# Mutational analysis of a nanobody against a bacterial CENP-V/GFA domain-containing protein

A methionine ends the chain of the target, a bacterial CENP-V/GFA domain-containing protein, and offers a binder both a flexible hydrophobic side chain and polar backbone atoms. The binder examined here is a nanobody of 118 residues. All structures are computed, and each change in binding reflects how a predictive model rates the interface, with nothing measured.

Target sequence: MTTKAYTGGCACGAIRYEIAADPIMAGHCQCRDCQYDSGTGHASHLAFPRAAARLSGPATHWDKPAASGNMVTRAFCPTCGTPVYSTNAAMPDLVFVRAASLDDPARFVPQLVVWTRSGQAWDTLDPTLPKFETMPAM

Starting nanobody: EVQLVESGGGLVQPGGSLRLSCAASGFDIRFYIMSWVRQAPGKGLEWIGRIYLTASTDYNPSLQSLVTISRDNSKNTLYLQMNSLRAEDTATYYCARRSLFSPKMLYWGQGTTVTVSS

In silico complex, binder last:
């Protein structure tokens, strides 16, 4: 039943998380905010039930309305700068963990790419992944 | 047009097993939260469980040992396997679609009826 917990945090170790659940979605987002967040052409996310996530450490939060209009809060380490997770007001039951912040990033298996309308020509992603100009229809 | 069509219901004896199907059209079930819900005669709706985009599942704790939700993406079809059926499992069974990005929109099928009786 239960898979091995997902663990991770920032590069310096000040922020840690343990999540005792399987991810409910995993994918890439090419929106401009995710580009700024990651420092490249996309951010890679695993979505988990928020209630299953135990987060600790001093995270700095930055709030910005996304292109969708929904408030997104991005959490990063003030000591090392690592982006670790985000939350979206439209999906209050979820937390989005950065794949690169996992202790074992190989556990990230992307299923889709969203916001390709703002994707950069130099950001080549797996062409077999389903791609959405913005998001799947509601 | 979004459509959900349940099938596989019928009469089954206590202790038996049954697999229900939900054929989806007009959308790709891989990208939505899909749920099973049931309604016994004279009762309210009872949530059975859901399957997420990753295929991970979440169940009503009172039913967890009796049910399994799965999907076949190539057939765009959701399944509910039910085991060790009891008279109280007599109900109309519905599948439903919810967007990951909003709790507000649900599409429902018309349901398939399961009767557990000797």

Residues are numbered sequentially along each chain, without an antibody numbering scheme. Each mutant is made from, and compared with, the best design so far, called the working design.

## 1. p.Phe31Leu and p.Tyr32Phe

Given p.Phe31Leu and p.Tyr32Phe in CDR1, the mutant is expected to fall far short of the starting design in binding the target. Originally, binder Phe31 rests against target Leu112, Pro130, Phe132 and Pro136, while binder Tyr32 lies against target Ala137 and hydrogen-bonds to its backbone. The mutant cannot be placed reliably. Losing either the ring at 31 or the hydroxyl at 32 could be responsible.

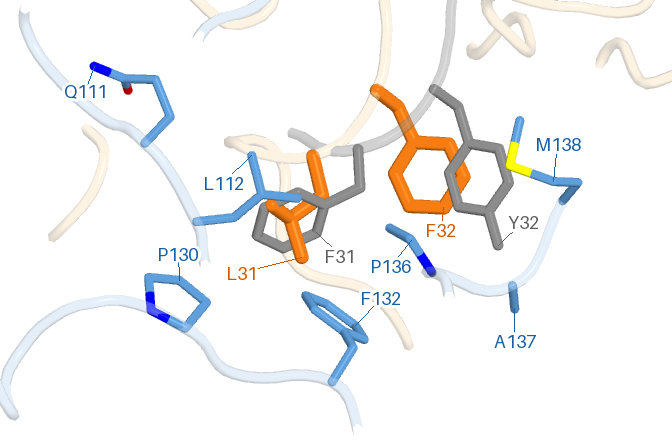
The p.Phe31Leu and p.Tyr32Phe sites, with old side chains gray, new ones orange, and target residues including Leu112, Phe132 and Ala137 blue. The close-ups each come from a single predicted structure, whose polar contacts are dashed; the description keeps to bonds found in a majority of the models.

## 2. p.Thr54Asn

For p.Thr54Asn in CDR2, the predicted outcome is a loss of affinity. Binder Thr54 lies along target Pro23, Ile24 and Met25, hydrogen-bonding to the backbone of Pro23 and Ile24. Asparagine bonds instead to target Pro110 and Gln111, and the pose shifts. Binder Tyr52 and Leu53 gain packing, but Phe31 loses some and Tyr32 loses its hydrogen bond, apparently a poor exchange.

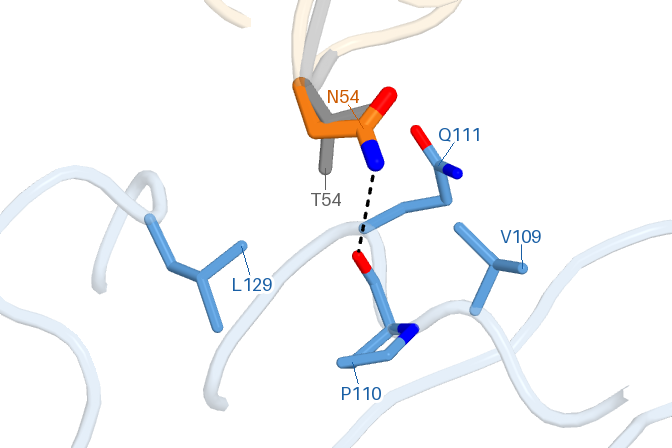
The p.Thr54Asn site near target Pro110 and Gln111, with the old binder laid onto the new pose.

## 3. p.Phe101Ile

With p.Phe101Ile in CDR3, the modelled association with the target seems to deteriorate sharply. Binder Phe101 sits among target Met91, Met135 and Met138, whereas the mutant has no dependable pose. Methionines pack well against aromatic faces, which a shorter, branched isoleucine probably cannot imitate.

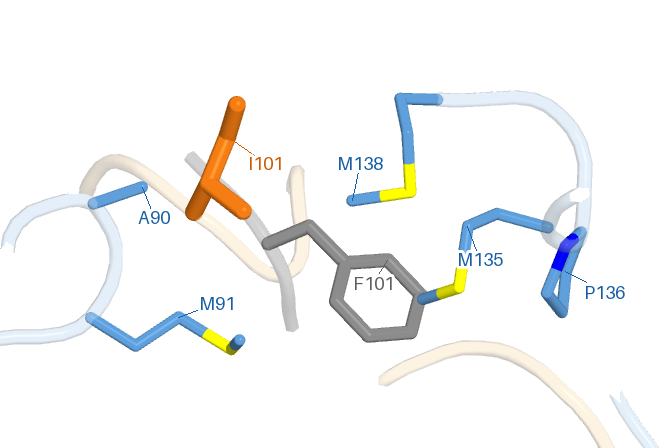
The p.Phe101Ile site with target Met91, Met135 and Met138.

## 4. p.Phe101Trp

Given p.Phe101Trp, the mutant is expected to surpass the working design in binding the target. Tryptophan keeps the contacts with target Met91 and Met135, gives up Met138, and reaches Met25 and Pro136. Its broader ring plausibly spans this methionine-rich surface more fully. The mutation is carried forward.

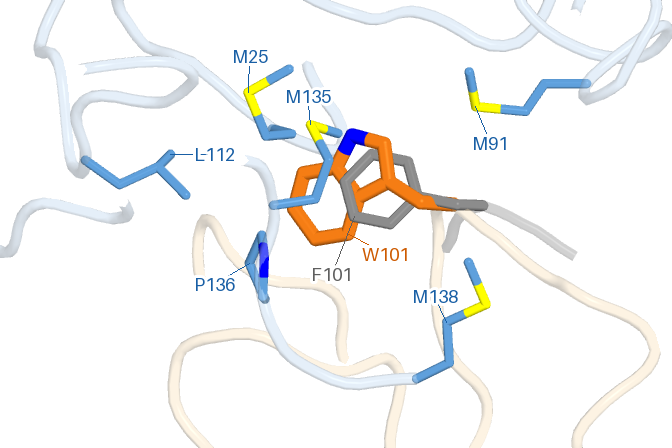
The p.Phe101Trp site with target Met25, Met91, Met135 and Pro136.

## 5. p.Tyr32Ser and p.Trp101Phe

For p.Tyr32Ser with the reversion p.Trp101Phe, the prediction is a large loss of affinity. Unlike tyrosine, which holds target Ala137, binder Ser32 makes no lasting contact. Binder Phe101 retains target Met91 and Met135 but not Met25 or Pro136, and binder Ser102 parts from target Met138. Both smaller side chains may loosen the hold on the target's C-terminal tail.

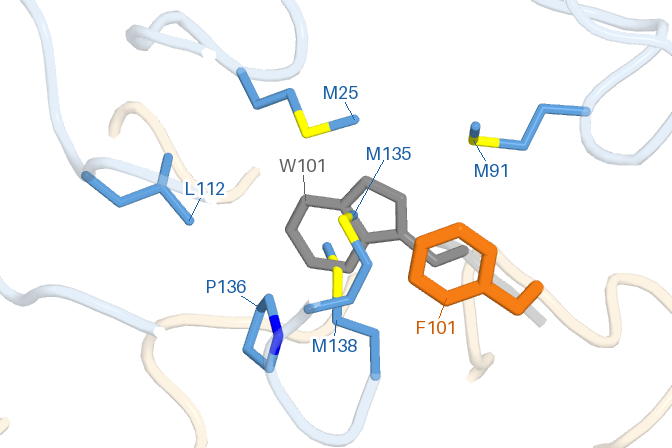
The p.Trp101Phe site with target Met25, Met91, Met135 and Pro136.

## 6. p.Arg97Glu

With p.Arg97Glu in CDR3, the computed association appears to weaken. Binder Arg97 hydrogen-bonds to the backbone of target Met138, which glutamate only grazes. Packing against that methionine also passes from binder Ser102 to Ser99. Glutamate cannot replace arginine as a hydrogen-bond donor, and its charge may be unwelcome near the end of the target chain.

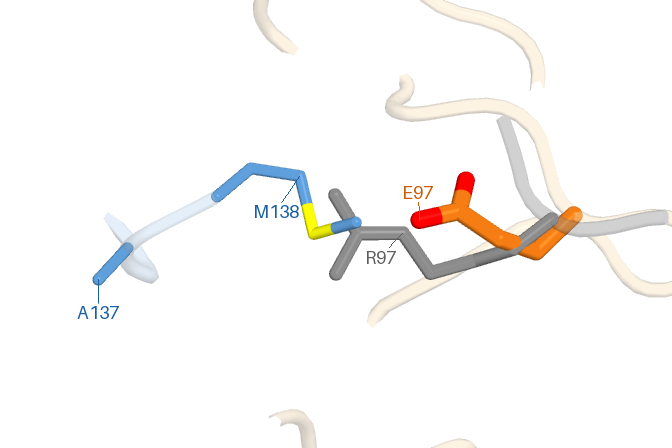
The p.Arg97Glu site with target Ala137 and Met138.

## 7. p.Tyr32Phe and p.Ser102Arg

Given p.Tyr32Phe and p.Ser102Arg, the mutant is expected to bind far less well than the working design. Beforehand, binder Tyr32 bonds to the backbone of target Ala137, and binder Ser102 in CDR3 nestles against target Met138. No trustworthy pose emerges afterwards. The missing hydroxyl, crowding by the long arginine, or both could account for this.

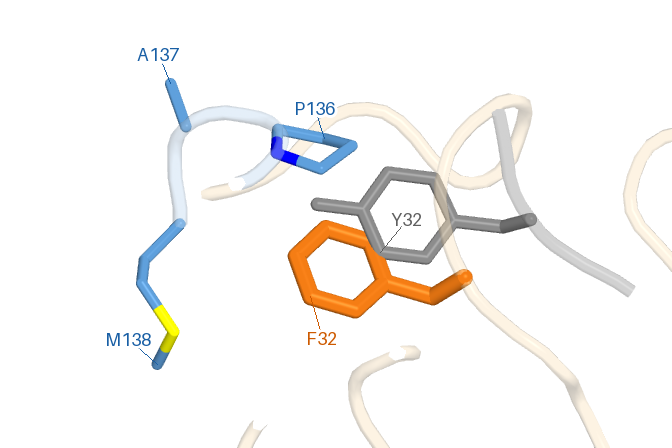
The p.Tyr32Phe site with target Pro136, Ala137 and Met138.

## 8. p.Trp101Phe and p.Leu106Glu

For p.Trp101Phe with p.Leu106Glu, both in CDR3, the predicted outcome is reduced affinity. Phenylalanine again keeps target Met91 and Met135 while losing Met25 and Pro136. Binder Leu106 has no stable target contact, and glutamate there merely brushes target Met138, which binder Ser99 now also meets. Undoing the gain of mutant 4 may be explanation enough, so the effect of Glu106 is uncertain.

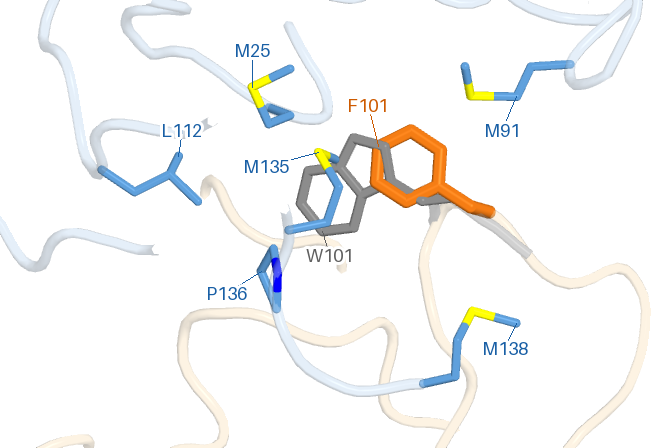
The p.Trp101Phe site among target Met25, Met91, Met135 and Pro136.

## 9. p.Tyr52Glu and p.Ser102Thr

With p.Tyr52Glu in CDR2 and p.Ser102Thr in CDR3, the modelled association seems to deteriorate greatly. In the working design, these binder positions touch target Ile24 and Met138, respectively, but the mutant's placement is too uncertain to interpret. A carboxylate is probably a poor substitute for a ring beside isoleucine, although threonine's added methyl group may also matter.

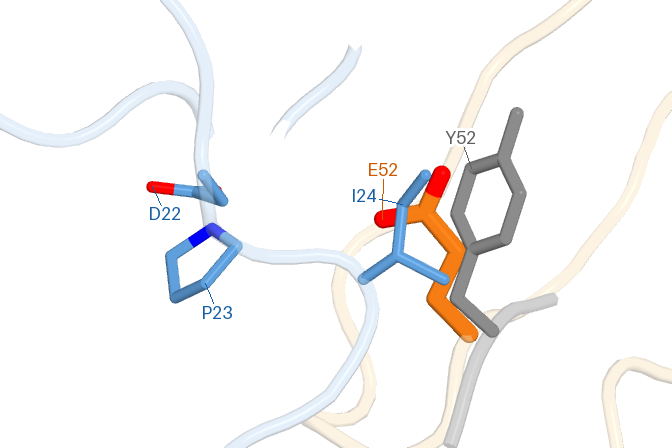
The p.Tyr52Glu site with target Asp22, Pro23 and Ile24.

## 10. p.Phe27Arg

Given p.Phe27Arg in CDR1, the mutant is expected to bind better than the working design. Binder Phe27 makes no persistent target contact, whereas arginine lies against target Ala137. Its long, flexible side chain may help secure the tail, and its positive charge could suit the nearby C-terminus, though no salt bridge is seen. Arg27 joins Trp101 in the working design.

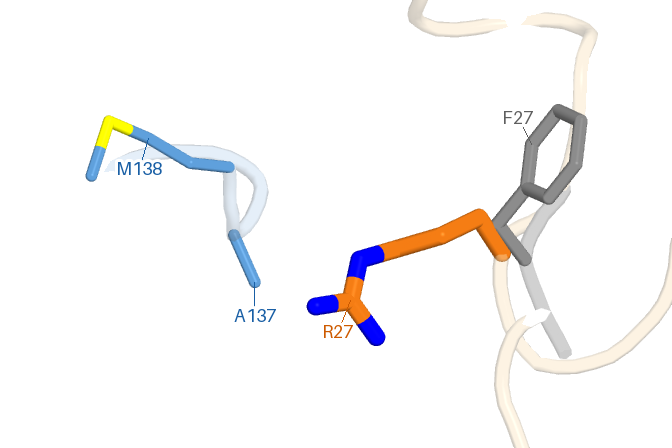
The p.Phe27Arg site with target Ala137 and Met138.

## 11. p.Tyr32Phe

For p.Tyr32Phe alone, the prediction is a loss of affinity. Phenylalanine contacts target Pro136, Ala137 and Met138 but cannot make tyrosine's hydrogen bond to the Ala137 backbone. Binder Arg27 now bonds to that backbone, and it and Ser99 gain contact with target Met138 as binder Ser102 loses it. These adjustments apparently fail to compensate, which suggests that the hydroxyl itself matters.

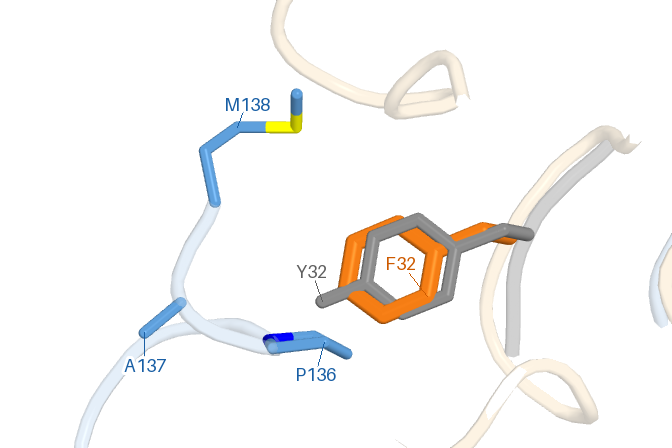
The p.Tyr32Phe site beside target Pro136, Ala137 and Met138.

## 12. p.Leu53Trp

With p.Leu53Trp in CDR2, the computed association appears to weaken severely. Binder Leu53 leans on target Met25, while its backbone hydrogen-bonds to target Ile24 and Gln111. Tryptophan preserves all of this and reaches target Leu112, but binder Trp101, which by now touches Leu112, loses that contact. The large rings may compete for space, yet the contacts alone do not explain so great a decline.

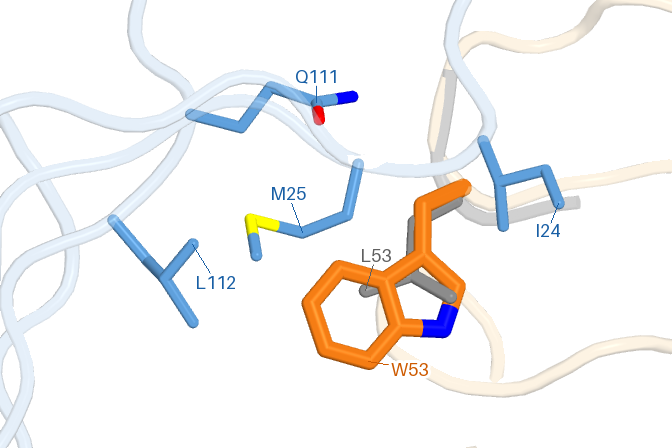
The p.Leu53Trp site with target Ile24, Met25, Gln111 and Leu112.

## 13. p.Tyr32Ser and p.Trp101Phe alongside Arg27

Given p.Tyr32Ser and p.Trp101Phe, now with Arg27 present, the mutant is expected to fall far below the working design in binding. Binder position 32 again lets go of target Ala137, and position 101 keeps target Met135 and Pro136 but loses Met25 and Leu112. Binder Arg27, Ser56 and Leu100 gain contacts with target Met138, Asp22 and Ile24, respectively, but these seem unable to replace what the larger side chains supply.

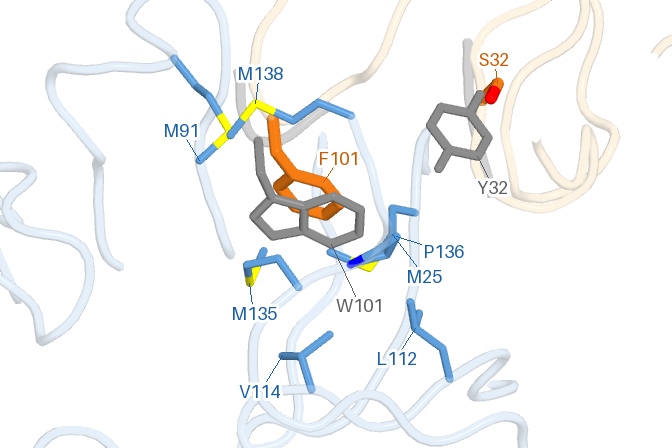
The p.Trp101Phe and p.Tyr32Ser mutations with target Met25, Leu112, Met135 and Pro136.

## 14. p.Tyr32Phe and p.Leu53Gly

For p.Tyr32Phe with p.Leu53Gly, the predicted outcome is a steep drop in affinity. Binder position 32 trades its hold on target Ala137 for contact with Met138, which binder Arg27 also reaches. Glycine retains the backbone hydrogen bonds of position 53 but has no side chain to cover target Met25, and binder Trp101 loses target Met25 and Leu112. The drop exceeds that for p.Tyr32Phe alone, suggesting that leucine supports the surrounding hydrophobic packing.

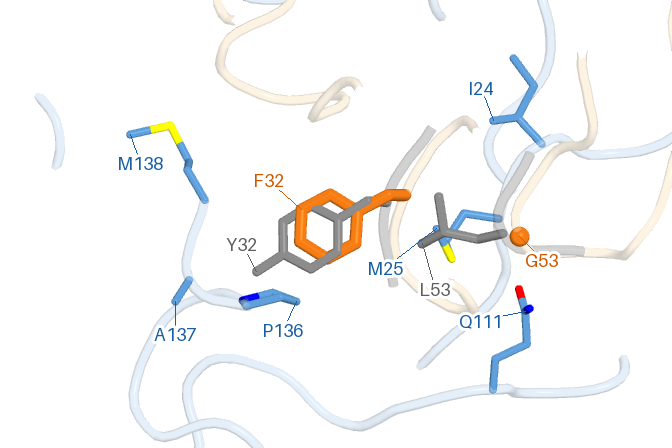
The p.Leu53Gly and p.Tyr32Phe sites with target Ile24, Met25, Ala137 and Met138.

## 15. p.Leu100Phe and p.Leu106Ile

With p.Leu100Phe and p.Leu106Ile in CDR3, the modelled association seems to improve. Binder Leu100 touches target Met25 and Leu94, and phenylalanine extends this to Ile24, Ala47, Met91 and Phe96, while binder Trp101 relinquishes Met25. Neither residue at binder position 106 engages the target consistently. Fuller occupation of a hydrophobic patch is a plausible cause, although the mutations are not tested separately. Both are carried forward.

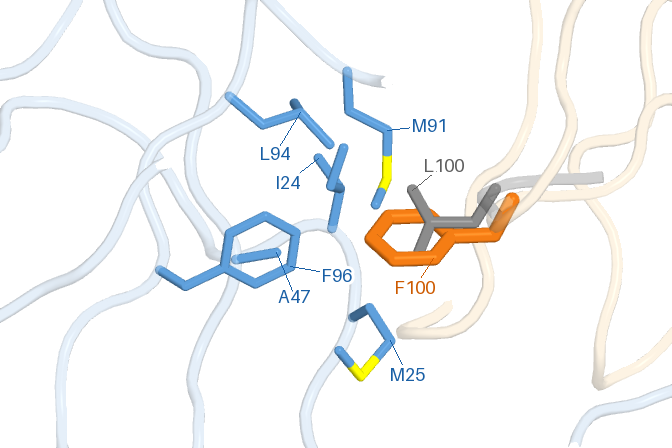
The p.Leu100Phe site with target Ile24, Met25, Ala47, Met91, Leu94 and Phe96.

## 16. p.Thr54Trp and p.Ser56Tyr

Given p.Thr54Trp and p.Ser56Tyr in CDR2, the mutant is expected to bind much more weakly than the working design. Tryptophan keeps the main-chain bond to target Ile24 and reaches Val109, but loses threonine's contact with Met25 and its bond to the Pro23 backbone. Binder Ser56 only skims target Asp22 and Pro23, whereas tyrosine meets Ala21, Ile24 and Pro49. Binder Phe100 also loses target Ala47. The added bulk may disturb a close fit, with neither mutation separately accountable.

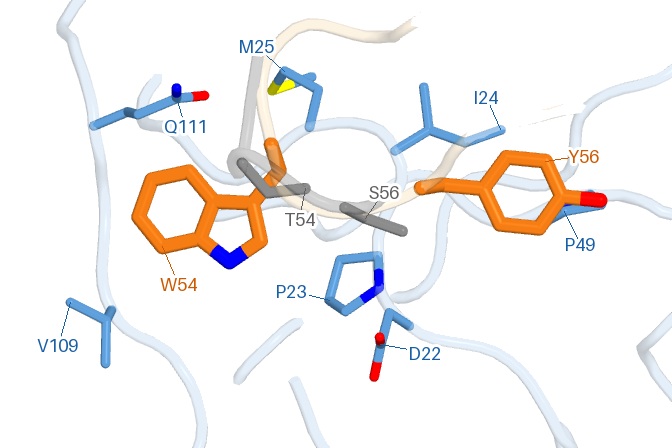
The p.Thr54Trp and p.Ser56Tyr sites with target Pro23, Ile24, Met25, Pro49 and Val109.

## The resulting design and the target's preferences

The best design overall is mutant 15, which carries p.Phe27Arg, p.Leu100Phe, p.Phe101Trp and p.Leu106Ile. It is predicted to bind far better than the starting nanobody, and its interface is modelled with confidence.

Final sequence: EVQLVESGGGLVQPGGSLRLSCAASGRDIRFYIMSWVRQAPGKGLEWIGRIYLTASTDYNPSLQSLVTISRDNSKNTLYLQMNSLRAEDTATYYCARRSFWSPKMIYWGQGTTVTVSS

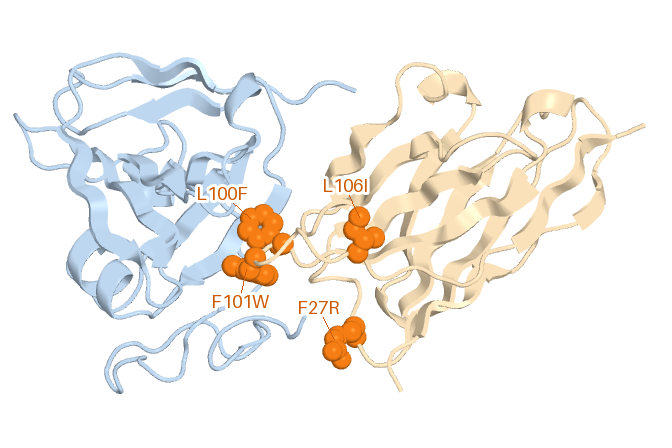
The whole final complex, with the target pale blue, the binder pale orange, and side chains that differ from the start as orange spheres.

The predictions favor large aromatic side chains in CDR3. Binder Trp101, preferred to phenylalanine and by extension to isoleucine, finally covers target Leu112, Val114, Met135 and Pro136. Binder Phe100, tested only together with Ile106, occupies the hydrophobic patch around target Met25, Leu94 and Phe96.

At the target's tail, they favor hydrogen-bond donors: binder Tyr32 for the backbone of Ala137, and binder Arg97 for that of Met138. Arginine is also preferred to phenylalanine at binder position 27, although it is not among the final design's steady contacts. Binder Phe31, Tyr52 and the small Ser102 supply further packing and seem worth keeping, but each is changed only in a double mutant.

Along target Pro23 to Met25, the predictions favor moderately sized CDR2 residues, with Leu53 and Thr54 combining backbone hydrogen bonds with close packing. They disfavor tryptophan and probably glycine at binder position 53, asparagine at 54, and paired bulky aromatics at 54 and 56. Elsewhere in the binder, the changes to avoid are replacing Tyr32, reversing the charge at 97 and shrinking the ring at 101.